Target, a putative integral membrane protein from Streptomyces: MELVEGEIHVAPPANGEHEEMVSELSGQARDHRRDLARYTGIGLRVPGASGSGRVIPDLVLAPRGSFADRQEWHDPSPVLLAAEVTSPSTAANDRVRKIRGYARAGIPVYLVVDREAAHIVVCTRPSGDDYRQKTTYKVGDPVPLPEPVGFTLDSGQL

Starting design, a 65-residue minibinder: DLDRFKATPDGEQFRFKAGSEYEILDLLDVTRDGDYLTFIVLIKDKETGEEEIVPATFNLKDFNQ

This is the structural model for those sequences.
């Protein structure tokens, strides 16, 4: 259940293919950055256009212990990476709205895995409501994730 | 209630927004009882600027085939 720029989105459970990709992303992060926790269900409060946003990225990387509490919705300040694995039903406007929320939150790296289009977009250098750099990679290619994440994703394993 | 909110299907998900007179500022709580979802939302009346915390209940079966 997410609140994205004044709109509440209710999704069914993700399918197995989506979850296989999330599992692989999480595993690669573990192999390269054992100091980071890998959250697959953490709620983040992100700035909206005039109100608040509430998002649950498919994967969040943050220092271990960043969210060791009993809250469901968190300040995103410790987040180094947020990732979304898109489905065929993901609307283009939803991607744009999420980019704004993540950029306003100052999340250094935003990763979009688009299985249908077979590409991966790495968004970096958040500024205002956008990322100043967006680099598209073909699935199968190495995907550099810059500092503060600091490793290269092997997208051939997705 | 539902007359202040619009729910529409979009692929495999559902979208809820306030009517044009209101803006959803925050989602404070969500509960599920079977096919019923209840949101506790903070809304703003765009004309008066007044804010109100209201429940909005939705039956998921209304959008399934």
């Amino acid at each position: 259940m997410e609140l994205v720029e004044g709109e509440i989105h209710v999704a069914p459970p993700a399918n197995g293919e989506h979850e296989e990709m999330v599992s692989e992303l999480s595993g690669q992060a573990r192999d390269h950055r054992r100091d980071l926790a890998r959250y697959t269900g953490i709620g983040l409060r992100v700035p909206g256009a005039s109100g608040s946003g509430r998002v649950i990225p498919d994967l969040v990387l943050a220092p271990r212990g960043s969210f060791a509490d009993r809250q469901e919705w968190h300040d995103p300040s410790p987040v180094l990476l947020a990732a979304e694995v898109t489905s065929p039903s993901t609307a283009a406007n939803d991607r744009v709205r999420k980019i704004r929320g993540y950029a306003r939150a100052g999340i250094p790296v935003y990763l979009v895995v688009d299985r249908e289009a077979a590409h991966i977009v790495v968004c970096t250098r958040p500024s205002g409501d956008d990322y100043r750099q967006k680099t598209t990679y073909k699935v199968g290619d190495p995907v550099p994730l810059p500092e503060p994440v600091g490793f290269t994703l092997d997208s051939g394993q997705l | 209630d539902l007359d202040r909110f619009k729910a529409t299907p979009d692929g495999e998900q559902f979208r809820f927004k306030a009517g044009s007179e209101y803006e959803i500022l925050d989602l404070l709580d969500v509960t599920r009882d079977g096919d019923y979802l209840t949101f506790i939302v903070l809304i703003k009346d765009k004309e008066t600027g007044e804010e109100e915390i209201v429940p909005a209940t939705f039956n998921l079966k209304d959008f399934n085939q």

The site comprised the target's N-terminal stretch from M1 to P12, a segment from S50 to R54, and a patch around the helical residue D94. The binder's second strand paired with the target backbone at I8 and V10, its third strand ran past target S52 and R54, and its fourth contributed nonpolar side chains. All structures were computed, and every change in binding reflects a model's prediction of the interface rather than a measurement. Each round mutated the best design so far, called the working design, and was judged against it.

## Round 1

R15K, in the binder's second strand, was predicted to be advantageous and was carried forward. The arginine had packed against target E7 and H9 and formed salt bridges with E7 and D94, but it also lay close to the like charge of target R97. Lysine kept the packing and salt bridges, gave up a hydrogen bond to H9, and no longer crowded R97. Relief of that repulsion may explain the gain, along with new packing of binder L25 and D26 on target G51 and S52.

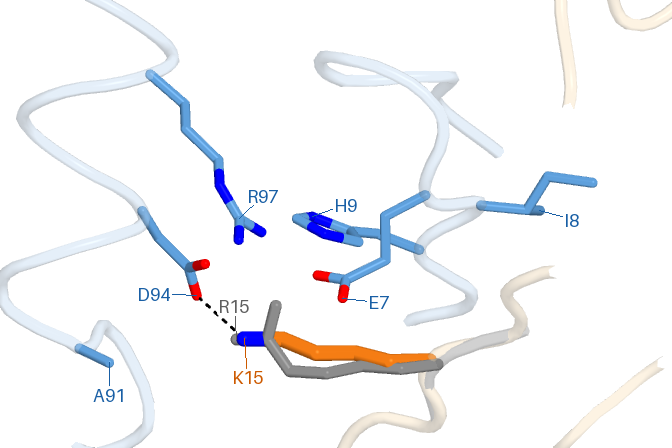
R15K near target E7, H9, D94 and R97, with the old side chain in gray, the new one in orange and target residues in blue. In every panel, a dashed line is a polar contact in that particular model; the text follows the consensus of the predictions, so the two can differ.

## Round 2

L2S+T8Y+Q13I+V30A was predicted to be advantageous and became the working design. In the binder's first strand, Y8 reached far enough to hydrogen-bond with target E7, whereas threonine had made no steady contact. In the second, I13 retained the glutamine's packing on target A11 and extended it to H9. Binder A30 still met target M1, and position 2 stayed off the interface. The new contacts plausibly helped, but this round could not separate their contributions.

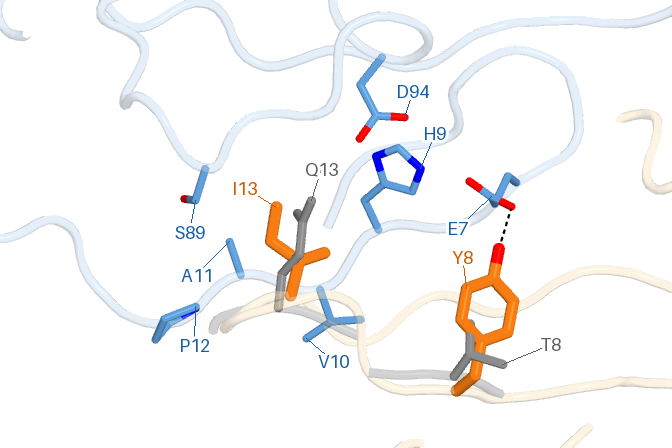
Q13I and T8Y beside target E7, H9 and A11.

## Round 3

For E12L+K15E+E23Q+F39L, the prediction was severely damaging, and the variant was dropped. The model could not place it reliably on the target, so its contacts were unknown. K15E put a negative charge where lysine had paired with the acidic target residues E7 and D94, making repulsion a likely cause. However, the other mutations also altered binder residues that had contacted target P12, S50, M1 and I8.

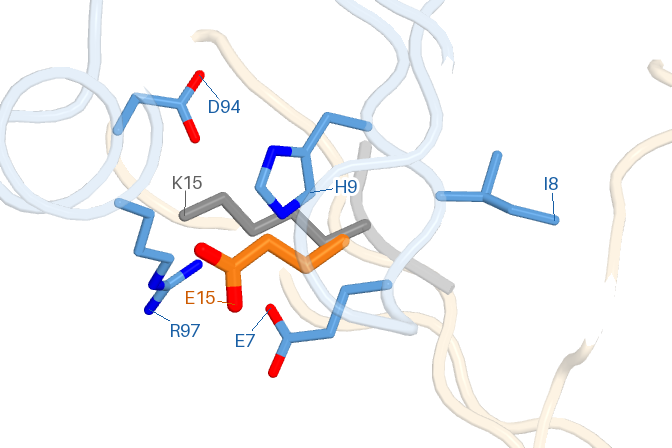
K15E with target E7, H9, D94 and R97.

## Round 4

F14S+I24V+L25F+F39I was predicted to be highly damaging and was not kept. Binder positions 14 and 25 preserved their backbone hydrogen bonds to target V10 and S52. F25 even added packing on target S50 and G51, and V24 touched L3 as well as G6. Binder I39, however, lost the phenylalanine's contact with target I8. Smaller side chains at positions 14, 24 and 39 may have loosened the binder's sheet or its fit, though the contacts did not fully explain so large a decline.

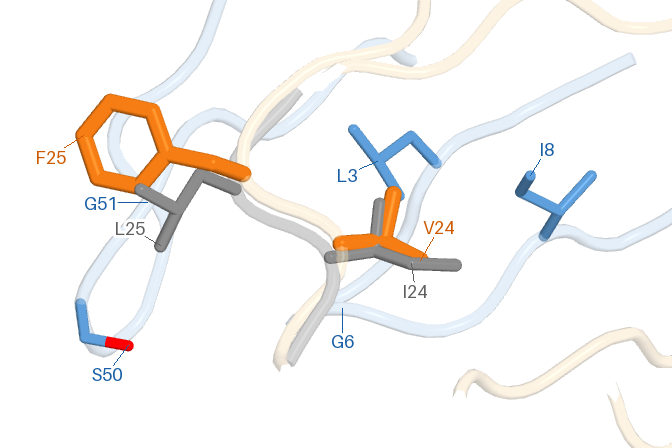
L25F and I24V near target L3, G6, S50 and G51.

## Round 5

The model predicted E12L+K15R+D26T+L27I to be strongly damaging, and it was discarded. Binder R15 again approached target R97, undoing round 1. T26 replaced the aspartate's salt bridge to target R54 with a hydrogen bond, and I27 lost the backbone hydrogen bond to that arginine. Binder E23 and L25 also lost their bonds to target S50 and S52, suggesting that the third strand had slipped. Added packing by L12 on target S89, and by I27 on M1 and I8, apparently did not compensate.

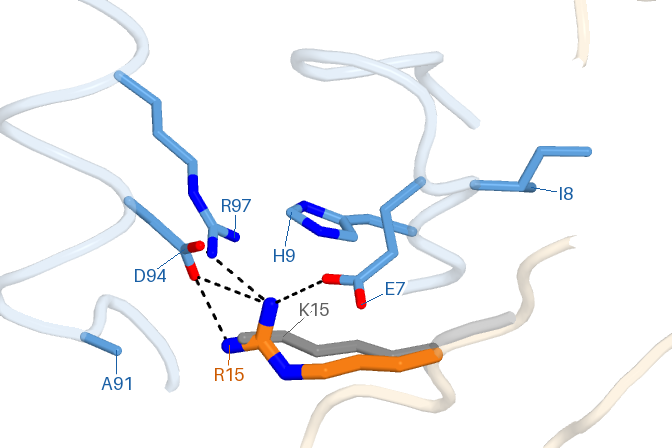
K15R among target E7, H9, D94 and R97.

## Round 6

Y8F alone was predicted to be very damaging, so tyrosine stayed. Without the hydroxyl, the binder's ring could not hydrogen-bond to target E7 and only grazed it. Binder K15 also lost its packing and salt bridge with E7, which suggested that the tyrosine helped hold this glutamate in position for the lysine. The result supported a role for T8Y in the gain of round 2.

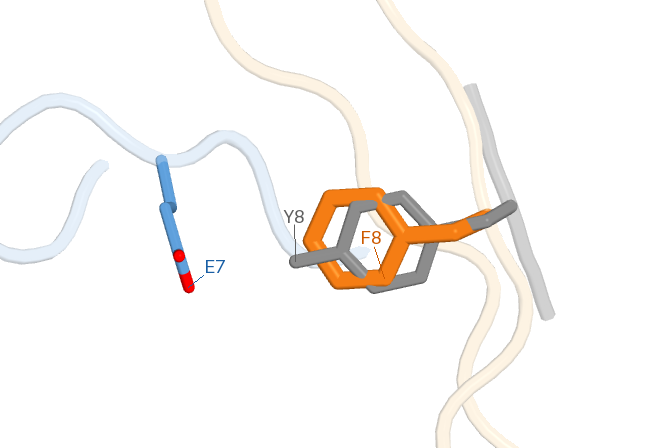
Y8F next to target E7.

## Round 7

I13T+F14Y+D33V+F39L was rejected, with a damaging effect predicted. Binder T13 still packed on target H9 and A11, Y14 kept the backbone bond to V10, and position 33 remained out of contact. The clearest loss was in the fourth strand, where L39 touched target I8 but no longer M1. Neighboring binder residues gained packing on I8, yet leucine may have filled this nonpolar patch less well than the larger ring.

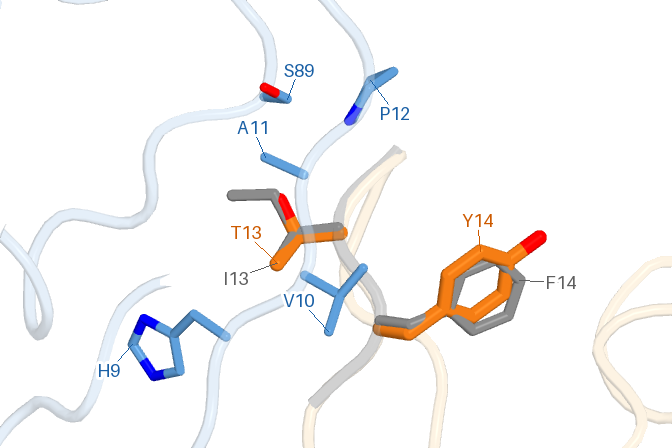
I13T and F14Y alongside target H9, V10 and A11.

## Round 8

R4K was predicted to be tolerated, with essentially no change, and was not adopted. Neither side chain at this binder loop position made steady contact with the target, and the charge was conserved. Binder I24 gained packing on target I8 without evident benefit.

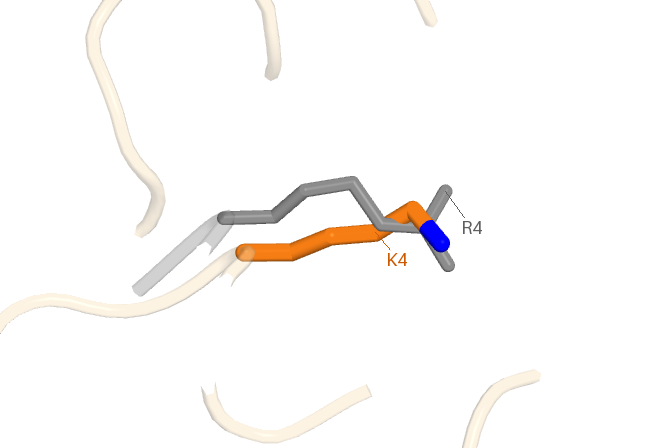
R4K, with no target residue close enough to be drawn.

## Round 9

E12R+K15Q+E23D+F39V was predicted to be severely damaging and was set aside. No reliable binding arrangement emerged, leaving only chemical inference. Neutral Q15 could not form the lysine's salt bridges with target E7 and D94, while D23 and V39 shortened side chains that had reached target S50, M1 and I8. R12 also reversed a charge beside target P12. As in round 3, the loss of K15 was suspect but was not isolated.

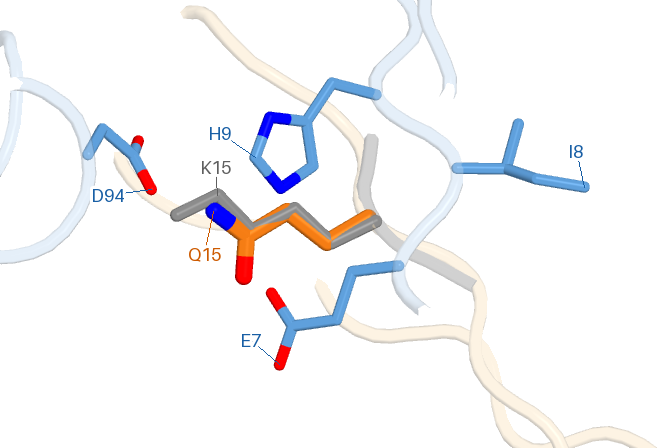
K15Q with target E7, H9 and D94.

## Round 10

A heavily damaging effect was predicted for I24M+L25S+D26P+V41T, which was not retained. In the binder's third strand, M24 shifted from target G6 to I8, S25 lost the backbone pairing with S52, and P26 lost the salt bridge to R54. Binder E23 and K15 also let go of their polar bonds to target S50 and E7, while T41 made no steady contact. Proline lacks an amide hydrogen and fits poorly in strands, so it may have distorted this edge.

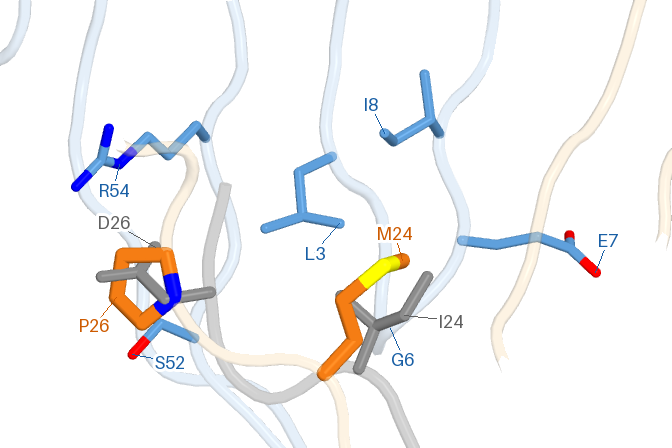
I24M and D26P near target G6, I8, S52 and R54.

## Round 11

V54I was predicted to be neutral, and the working design stood. This conservative change lay in the binder's fifth strand, where neither valine nor isoleucine steadily touched the target.

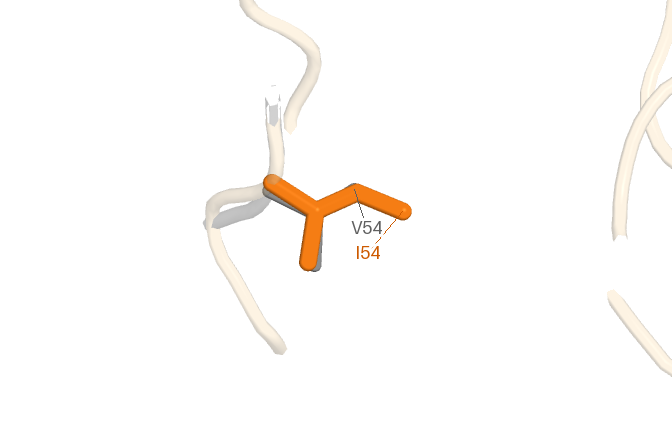
V54I, which had no target residue near enough to show.

## Round 12

The single mutation F16N was predicted to be severely damaging and was discarded. Binder F16 had paired with the backbone of target I8 while its ring packed on I8 and V10. With asparagine, the model found no dependable placement for the binder. A small polar side chain could not provide the same nonpolar cover, suggesting that the ring anchored the strand pairing, supported the binder's fold, or both.

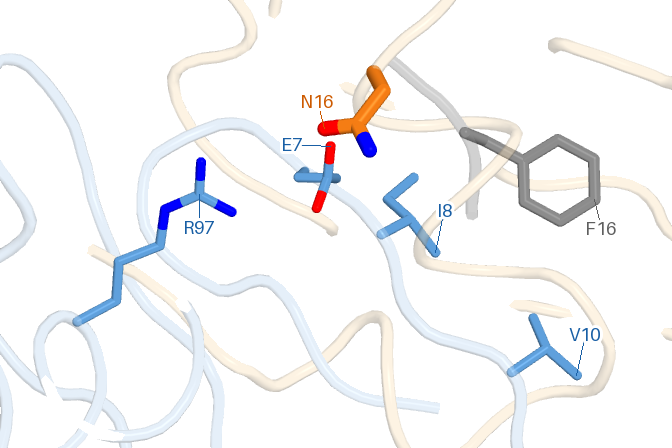
F16N laid onto the earlier design's pose, beside target I8 and V10.

## Round 13

K44R was predicted to be tolerated, making no appreciable difference, and was not taken up. The lysine in the binder's fourth strand had no steady target contact, and the equally charged arginine merely brushed target S50.

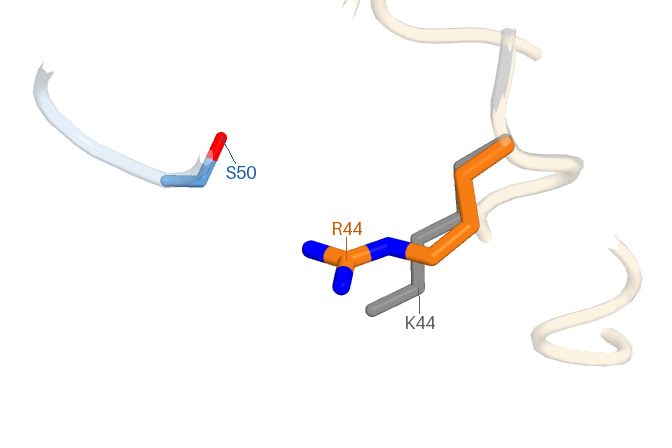
K44R near target S50.

## Round 14

L27K proved strongly damaging in the prediction, so leucine remained. Binder L27 had packed on target L3 and made a backbone hydrogen bond to R54. Lysine touched target M1, L3 and I8 but lost that bond. Although it reached more residues, it placed a positive charge among nonpolar side chains and near an arginine, a probable cost.

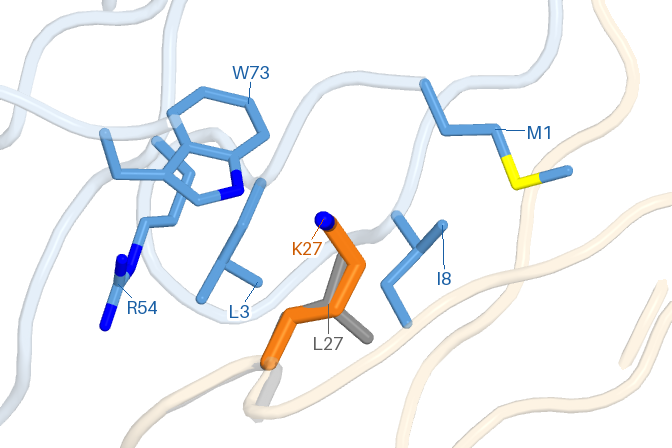
L27K among target M1, L3, I8, R54 and W73.

## Round 15

K6D+F14Y+K44R+A56P was predicted to be advantageous and became the working design. Binder Y14 kept the backbone bond to target V10, R44 only skimmed S50, and positions 6 and 56 had no steady target contact before or after. Elsewhere, binder I24 and L27 gained packing on target I8, and F39 on V10. The benefit may therefore have come indirectly, through a closer fit. K44R had been neutral alone and F14Y had appeared in a rejected set, so no single mutation could be credited.

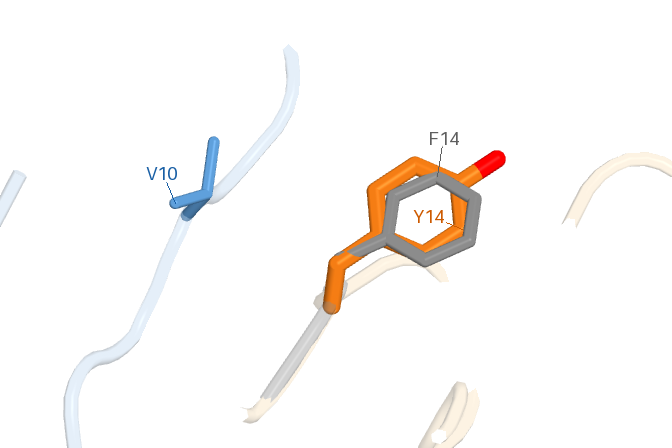
F14Y beside target V10.

## Round 16

I13T+G19K+F39L+E47K was predicted to be damaging and was not carried forward. Binder T13 kept contact with target H9 but lost A11, and L39 kept I8 but lost M1 and V10. The salt bridge from binder K15 to target E7 also disappeared. The new loop lysines made no steady target contact. I13T and F39L had also been combined in round 7, and both results were consistent with a need for larger nonpolar side chains at one or both positions.

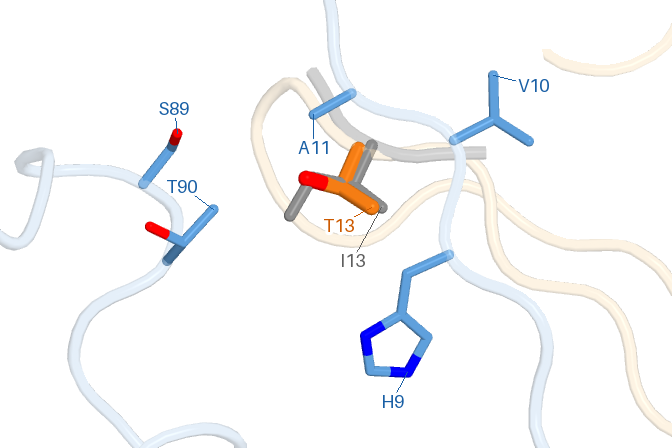
I13T near target H9, V10 and A11.

## Round 17

For E23D+I24T+L25I+F39E, the model predicted a highly damaging effect, and the working design was retained. The shorter binder D23 lost the hydrogen bond to target S50, although I25 maintained backbone bonding to S52. T24 kept only target G6, losing L3 and I8, and E39 kept only I8, losing M1 and V10. Polar and charged groups facing this nonpolar surface probably accounted for much of the decline.

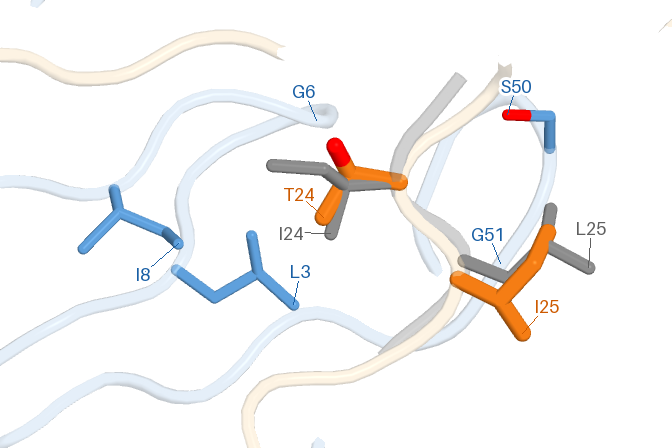
L25I and I24T near target L3, G6, I8, S50 and G51.

## The final design

The best design overall came from round 15 and carried L2S+K6D+T8Y+Q13I+F14Y+R15K+V30A+K44R+A56P. Its interface was modelled with confidence, and its predicted binding was far better than that of the starting design.

Final sequence: DSDRFDAYPDGEIYKFKAGSEYEILDLLDATRDGDYLTFIVLIRDKETGEEEIVPPTFNLKDFNQ

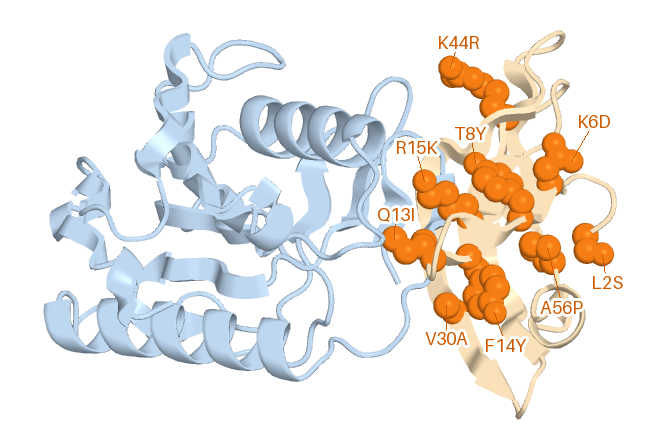
The final complex, with the target in pale blue, the binder in pale orange and side chains that differ from the start as orange spheres.

## What the predictions favored

The predictions favored a binder that paired its backbone with target I8, V10 and S52 and covered the nonpolar patch of M1, L3, I8 and V10 between them. Single mutations supported aromatic F16 and nonpolar L27 in the binder. Evidence for the bulky F39 and for I13 and I24 came only from combined mutations.

Among polar contacts, binder Y8 needed its hydroxyl for target E7. Lysine was preferred to arginine at position 15, apparently because it bridged target E7 and D94 without crowding R97. Binder E23 and D26 engaged target S50 and R54, though neither was tested alone.

The changes to avoid were polar or charged side chains on the nonpolar patch and, less certainly, a smaller residue at position 39, loss of the positive charge at 15, or proline in the third strand. Extra packing did not ensure a better prediction when key polar bonds were lost.